# A nanobody against a Nocardioides DUF4440 protein

Let's begin with the surface the nanobody covered: a stretch of β-sheet bearing valines, tryptophans and a few charges, bordered by a helix and a proline-rich loop. It belongs to our target, a DUF4440 domain-containing protein from Nocardioides. Every structure and outcome here came from a prediction model, and real binding may differ.

The target sequence: MGDDVAAMDALFAPGPATVRGDPSGLVVGHQQIHDFRVGRGGAPPRRVVDVHVQRLGPDAAVVVAVTARLQGGQGLQTQVWRRSDVHPGPAGWAVVAAHVS

The starting nanobody: QVQLQESGGGLVQAGGSLRLSCATSTHLNRLYTMAWFRQAPGKEREFVAVLRLALDDTDYANSVKNRFTISRDNAKNTVYLQMNSLKPEDTAVYYCAAMPALVSRVKPEYVDNWGQGTQVTVSS

Modelled complex:
Amino acid sequence: MGDDVAAMDALFAPGPATVRGDPSGLVVGHQQIHDFRVGRGGAPPRRVVDVHVQRLGPDAAVVVAVTARLQGGQGLQTQVWRRSDVHPGPAGWAVVAAHVS
Amino acid sequence: QVQLQESGGGLVQAGGSLRLSCATSTHLNRLYTMAWFRQAPGKEREFVAVLRLALDDTDYANSVKNRFTISRDNAKNTVYLQMNSLKPEDTAVYYCAAMPALVSRVKPEYVDNWGQGTQVTVSS
């Protein structure tokens, strides 16, 4: 399991309100998140090794993911997921906000 | 890395029922999203049902909604697909699939591990 710009684009909700932050700054908008990833050449290799989820009703959840880097060390991501009928593909869940550390 | 083995397929008349089982080599926990796909001859594998363990959420392809139910038994490390009101167009090889916990889309390209498949044939 590695990184893939196309897979990460599919993870995030389309539209201008989607946000992603990390220690280097905040990126606002799905297109802007895509452009950030392309300019960086993708994301560092990571594997999800644990997840913690708090549902906020039937259509939303807060997810905290613990990741392991290929070269060692851990990261944390906090994500807000929403169910959406407009998200392409089956089971329309997508990330509307993420903070990556 | 997780190994998956389907069973429970067979020949059934239209209107009948079958329950497929998918035995897993490891505990079903929140790090997995489990799904069933199917493939009819000459067609691509298509999504049938998904169980997102992290979100405690299930969903179905429109063609099987209200007829099929995905479920699990964690004590037996097994995922099930209960198929009711079967139709000839449900004829296919059914595959159990495991993918990462955090997938927004359920597509064959995101699957980490496939089972061997079990044939379901629905006769008219």
């Amino acid at each position: 399991m590695g990184d893939d710009v196309a897979a990460m684009d599919a993870l995030f909700a389309p539209g201008p309100a989607t946000v992603r932050g990390d220690p280097s700054g905040l990126v606002v908008g799905h297109q802007q998140i895509h452009d950030f990833r392309v300019g960086r050449g993708g994301a560092p290799p990571r594997r999800v090794v644990d997840v913690h989820v708090q549902r906020l009703g039937p259509d939303a959840a807060v997810v905290v993911a613990v990741t392991a880097r290929l070269q060692g060390g851990q990261g944390l991501q906090t994500q807000v997921w929403r169910r959406s009928d407009v998200h392409p593909g089956p089971a329309g869940w997508a990330v509307v906000a993420a903070h990556v550390s | 890395q997780v190994q998956l083995q389907e069973s429970g397929g067979g020949l059934v008349q239209a209107g009948g029922s079958l329950r497929l089982s998918c035995a897993t080599s490891t505990h079903l926990n929140r790090l997995y999203t489990m799904a069933w796909f199917r493939q009819a001859p000459g067609k691509e594998r298509e999504f049938v049902a998904v169980l997102r363990l992290a979100l405690d959420d299930t969903d179905y392809a429109n063609s099987v909604k209200n007829r099929f139910t995905i479920s699990r038994d964690n004590a037996k490390n097994t995922v099930y697909l209960q198929m009711n009101s079967l139709k000839p167009e449900d004829t296919a090889v059914y595959y159990c699939a495991a993918m990462p916990a955090l997938v927004s889309r359920v597509k064959p390209e995101y699957v980490d591990n496939w089972g061997q498949g079990t044939q379901v044939t629905v006769s008219s």

Numbering runs sequentially along each chain, without an antibody scheme. At the start, the binder's CDR1 lay along target V49 to V51, CDR2 reached target R55, R83, A91 and W93, and CDR3 spanned the sheet and helix. Each design was built on the best so far, the current lead, and compared with it.

## L31V, D56V and R105I

The L31V, D56V and R105I variant was predicted to bind about as well as the current lead, here the starting nanobody, which stayed. Binder V31 kept the leucine's contacts and added target V48, while position 56 still only grazed target R55. Binder I105 gave up the arginine's hydrogen bond to the target's P88 backbone but picked up target L11. Gains and losses may have cancelled.

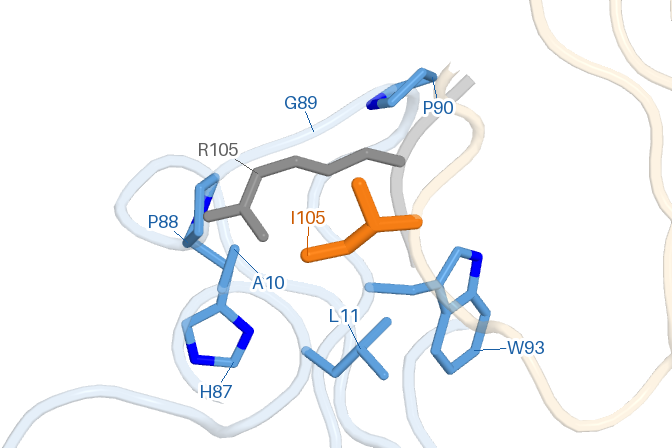
R105I near target A10, L11 and P88, with the old side chain gray, the new one orange and target residues blue. Dashes in these pictures mark polar contacts in a single prediction; the discussion ignores those that don't recur across predictions.

## V106D

V106D weakened predicted binding sharply, and the model could no longer place the binder reliably. The valine had only brushed target P90 and A91, so lost contact explained little. Possibly a charge was unwelcome beside that nonpolar loop, or it disturbed the shape of CDR3.

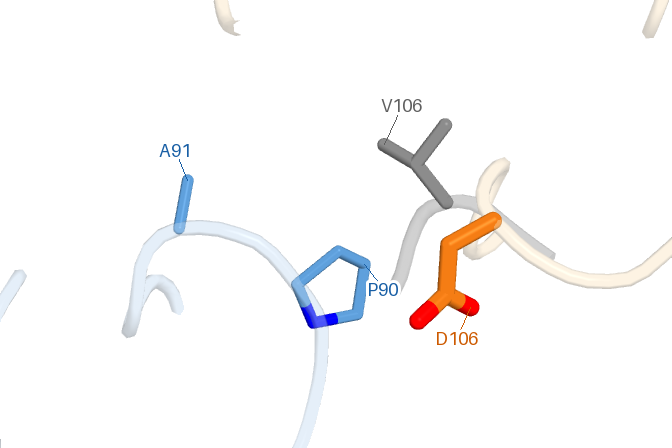
V106D beside target P90 and A91.

## R30L and R105L

Together, R30L and R105L greatly hindered modelled binding, leaving no dependable complex. Binder R30 had formed a salt bridge with target D50 and a hydrogen bond to the V51 backbone, neither of which a leucine side chain can make. Since an earlier design had tolerated isoleucine at binder 105, suspicion fell more on R30L.

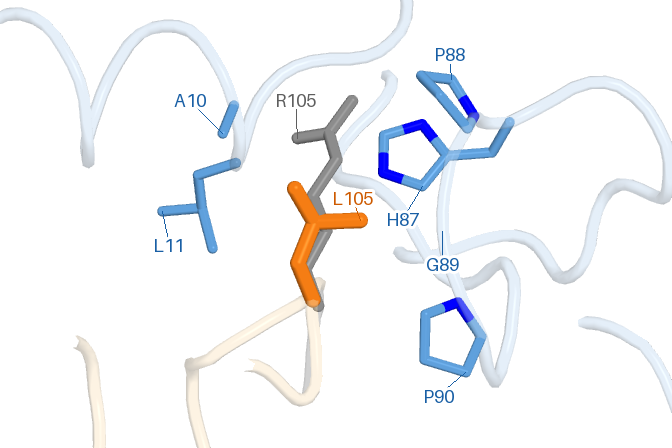
R105L overlaid on the lead's pose, near target A10, H87 and P88.

## V50A, P100D and L102F

V50A, P100D and L102F yielded a binder expected to grip far less firmly, with no settled position on the target. Binder V50 had hardly touched it, P100 had rested on target M1, and L102 had nestled among target V51, V63 and W81. Phenylalanine may have crowded that patch, or removing proline may have loosened the loop.

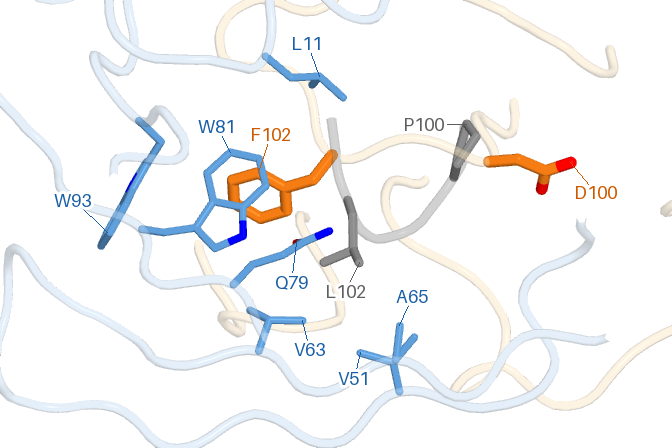
L102F and P100D with target V51, V63 and W81.

## D57R, S104I and R105K

The outcome of D57R, S104I and R105K was a large predicted loss of binding, without a credible docking. Binder D57 had paired with target R83, so arginine there plausibly turned attraction into repulsion. Isoleucine also removed the hydroxyl that binder S104 had offered the target's A10 backbone, and lysine might not have reached target P88 as arginine had.

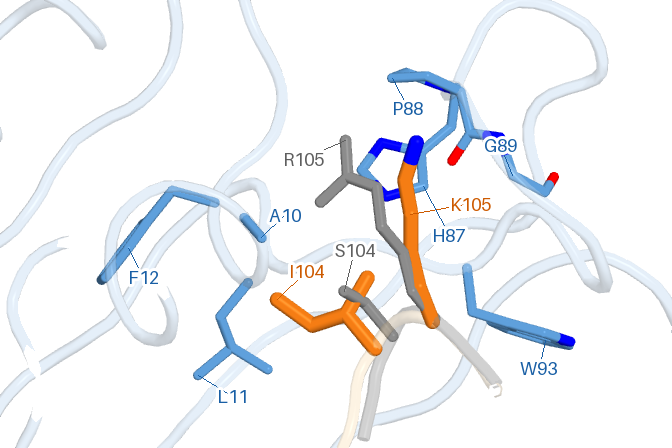
S104I and R105K overlaid on the lead's pose, near target A10, L11 and P88.

## R52K and L102A

The R52K and L102A variant was judged likely to bind far less avidly, and its placement was uncertain. Binder R52 had hydrogen-bonded to the target's A91 backbone, and lysine keeps the charge but changes the geometry. Alanine at binder 102 presumably left a gap over target V51, V63 and W81.

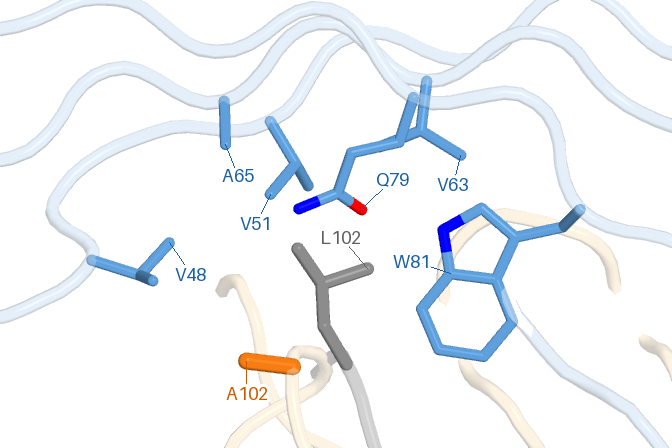
L102A overlaid on the lead's pose, facing target V51, V63 and W81.

## L31R, R52S and D59E

L31R, R52S and D59E severely weakened computed binding, and no trustworthy complex emerged. Binder L31 had lain along target V49 to V51, while R52 and D59 had both bonded to the target's A91 backbone. Two sides of the interface were altered at once, so we could not single out a cause.

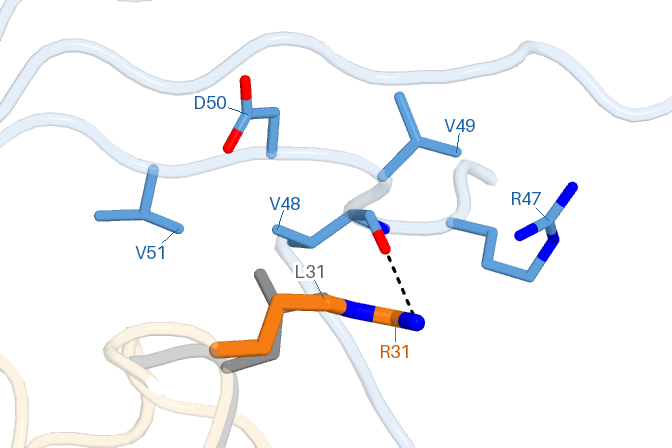
L31R beside target V49, D50 and V51.

## R30F, D57F and S104A

For this binder, R30F, D57F and S104A were a major hindrance to predicted binding, with no clear pose. The replacements could not form the salt bridges to target D50 and R83, or the side-chain bond to target A10. Aromatic bulk was probably a poor substitute for paired charges.

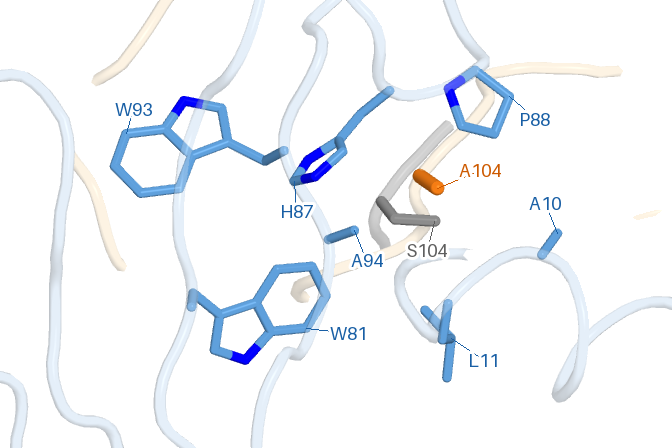
S104A near target A10, L11 and W81.

## S104L

S104L yielded a binder predicted to grip more firmly, and it became the current lead. Serine had hydrogen-bonded to the target's A10 backbone and touched L11 and W81. Leucine gave up that bond, kept both neighbours and reached target W93 and A94. With only one change, we could assign the credit: filling this hydrophobic hollow was apparently worth more than the hydrogen bond.

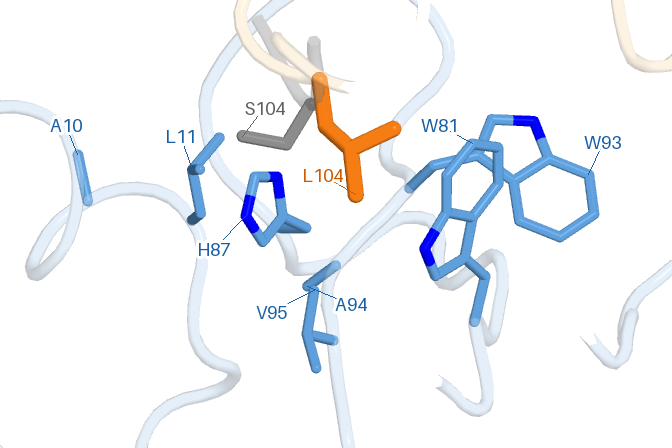
S104L among target L11, W81, W93 and A94.

## Y110F

The outcome of Y110F was no real change in predicted binding, so the lead stood. The tyrosine had rested on target A7, whereas phenylalanine only skimmed A7 and A10. In this arrangement, the hydroxyl seemed to contribute little.

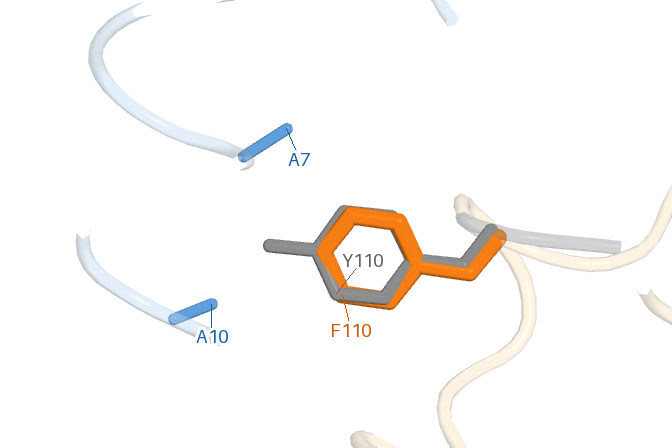
Y110F beside target A7 and A10.

## L31H, L55V and L104N

The L31H, L55V and L104N variant was expected to bind much less avidly, and could not be docked with confidence. Asparagine put a polar amide where leucine had just filled the hollow by target W81 and W93, a plausible cause. But binder L31 on the target's strand and L55 on those same tryptophans had changed too.

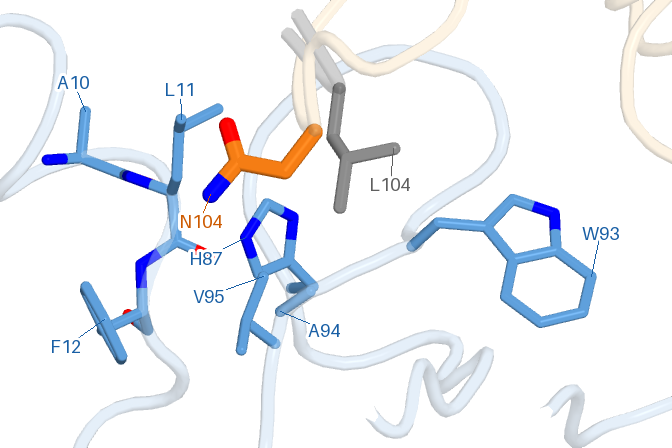
L104N overlaid on the lead's pose, near target L11, W93 and A94.

## R52Q and D59T

R52Q and D59T weakened modelled binding drastically, leaving the pose unresolved. In the current lead, binder R52 lay against target W93, and D59 bonded to the target's A91 backbone. Both replacements were shorter and uncharged, and perhaps could not maintain those contacts.

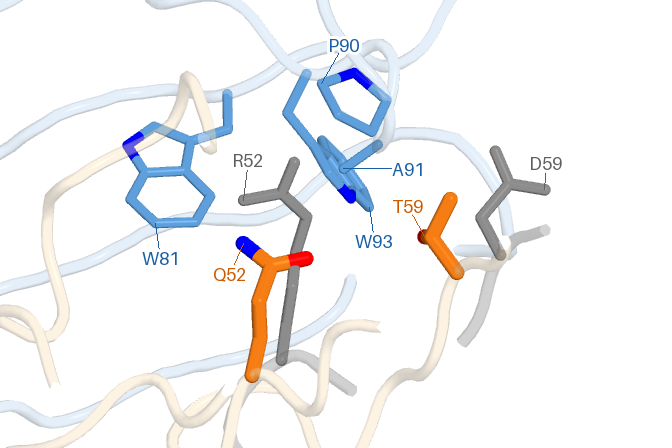
D59T and R52Q near target P90, A91 and W93.

## D59M and V103I

D59M with V103I hindered predicted binding and was set aside. Methionine still touched target A91 but lost the aspartate's hydrogen bond. Binder V103 had grazed target M1 and L11, and isoleucine found no consistent contact. The missing polar bond was the likelier explanation, though it was not tested alone.

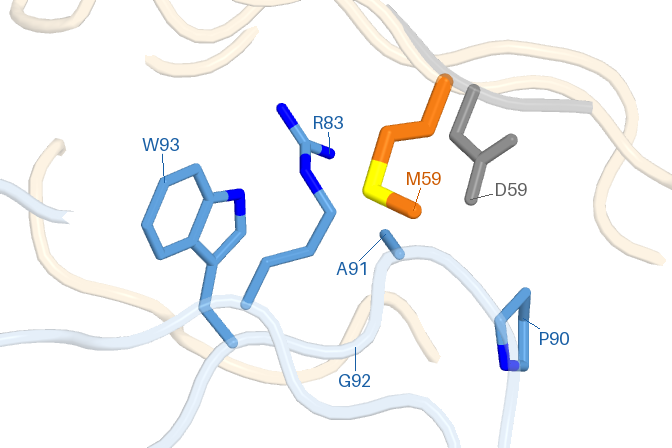
D59M near target R83, P90 and A91.

## R52V, A101M and L102V

R52V, A101M and L102V yielded a far looser predicted grip and no reliable placement. The valines shortened the side chains that had met target W93 and W81. Meanwhile, methionine added bulk where binder A101 had only just reached target W81. Gaps, crowding or both could have been responsible.

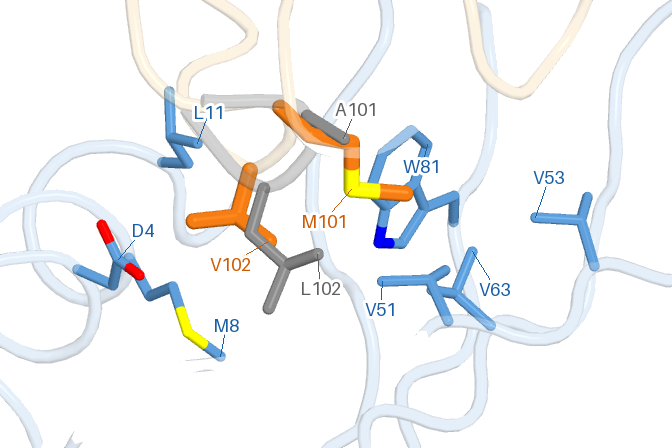
L102V and A101M with target V51, V63 and W81.

## L55V, P100N and L102Q

The outcome of L55V, P100N and L102Q was a predicted gain in binding, and this became the current lead. Binder L102 had by now been touching only target W81; glutamine lay against target V51 and A65 and hydrogen-bonded to Q77. Its slender chain and amide tip seemed suited to a greasy patch with a polar edge. Binder V55 left the tryptophans and its backbone bond to target R55, settling on target V53, while N100 made only glancing contact.

Notice that the whole binder shifted, with its D57 switching salt-bridge partners from target R83 to R55. The credit therefore belonged to the combination, especially as L55V had also appeared in a much poorer design.

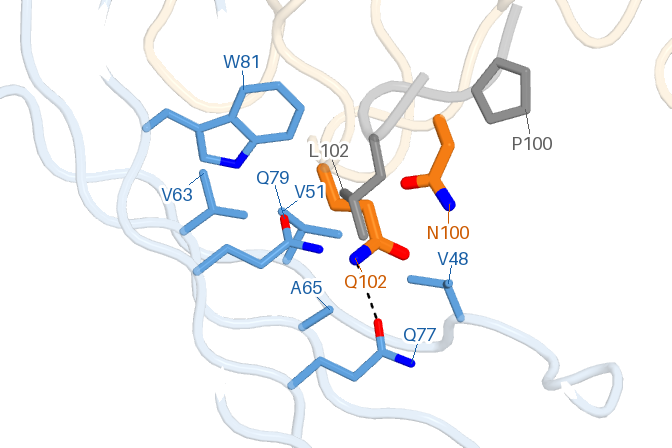
L102Q and P100N with target V51, A65 and Q77.

## V106L

The V106L variant was predicted to bind less avidly, and was dropped. Like valine, leucine rested on target P90 and kept a backbone-to-backbone hydrogen bond with it. Elsewhere, binder D59 traded target P90 for a salt bridge with R83, and Q102 lost target V51. The extra bulk may have nudged the loops, but the local contacts did not explain the decline.

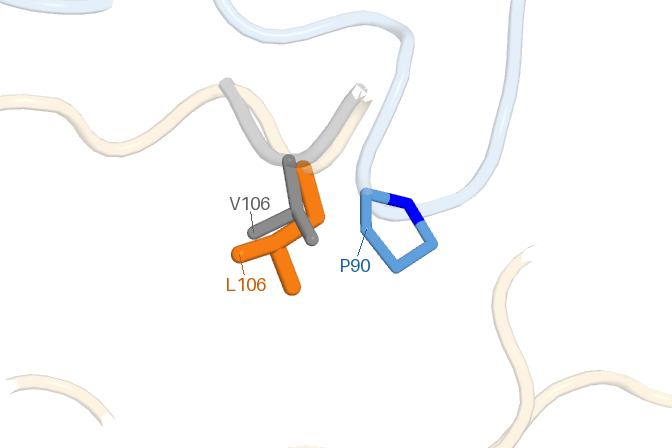
V106L beside target P90.

## L31N and D59E

L31N and D59E improved predicted binding and were carried forward. Leucine had simply leaned on target V49 and D50, whereas asparagine hydrogen-bonded to the backbone of target V49 and V51. An amide is a natural partner for an exposed strand. Glutamate, one carbon longer than aspartate, kept target P90 and added a salt bridge with R83.

Either could have driven the gain. D59E had earlier been part of a much weaker design, with different companions and before the binder shifted.

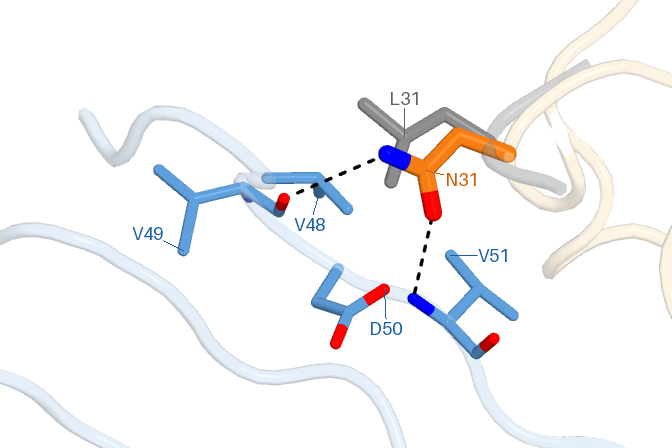
L31N along target V49, D50 and V51.

## A54L, D57S and K107I

For this binder, A54L, D57S and K107I badly hindered computed binding, and no convincing complex remained. Serine could not keep the salt bridge to target R55, and leucine may have been too large where alanine had met target V53. Isoleucine also replaced the lysine that had lain on target A91.

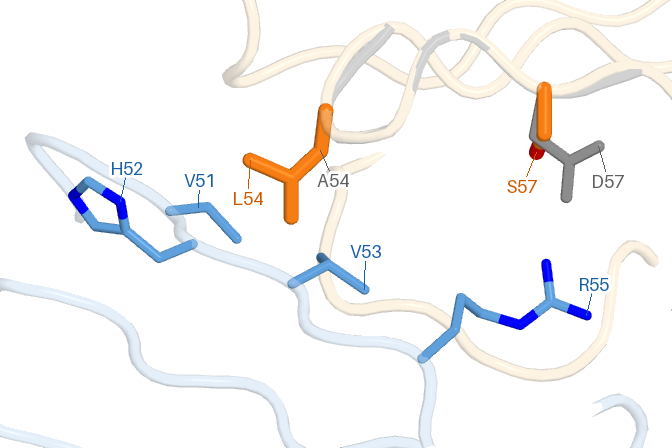
A54L and D57S overlaid on the lead's pose, near target V53 and R55.

## Q102E, L104I and Y110F

Q102E, L104I and Y110F yielded a binder expected to grip far less firmly, with its position in doubt. Glutamate brought a charge to target V51, V63 and A65, and isoleucine branches earlier than the leucine that had fitted target V63, W81 and W93. Y110F had been neutral alone, but that was before the tyrosine moved onto target L11.

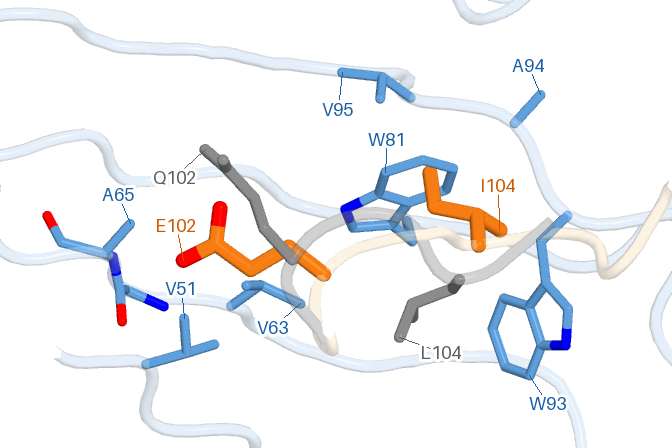
Q102E and L104I among target V51, V63, W81 and W93.

## What this target wants from a binder

The best design carried L31N, L55V, D59E, P100N, L102Q and S104L. Its predicted binding was far better than the starting nanobody's, and its interface was modelled with confidence.

Its sequence: QVQLQESGGGLVQAGGSLRLSCATSTHLNRNYTMAWFRQAPGKEREFVAVLRLAVDDTEYANSVKNRFTISRDNAKNTVYLQMNSLKPEDTAVYYCAAMNAQVLRVKPEYVDNWGQGTQVTVSS

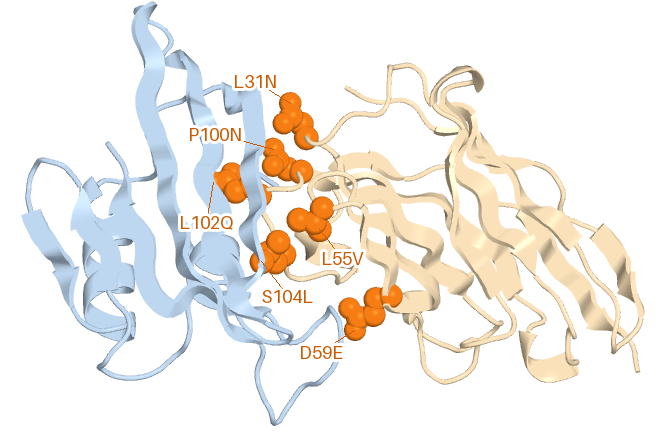
The final complex, with the target pale blue, the binder pale orange and side chains differing from the start as orange spheres.

So what did the predictions favor? At the centre, they favored leucine at binder 104 against target V63, W81 and W93, the only gain traced to a single change. Beside it sat a neutral glutamine at binder 102, covering the target's valines and bonding to Q77.

Around that core, they favored matched polar partners: binder R30 with target D50, D57 with target R55, E59 with target R83, and N31 with the target's strand backbone. Compact nonpolar residues served at binder 54 and 55 against target V53, and at binder 106 against target P90, where aspartate and leucine each did worse than valine.

The predictions argued against stripping or reversing the salt-bridge charges, replacing binder R52, putting charge against the hydrophobic centre, or making binder 104 polar. Those warnings came from combined changes, so treat them as tentative. The favored binder filled the hollow closely and met the charges and exposed backbone around its rim.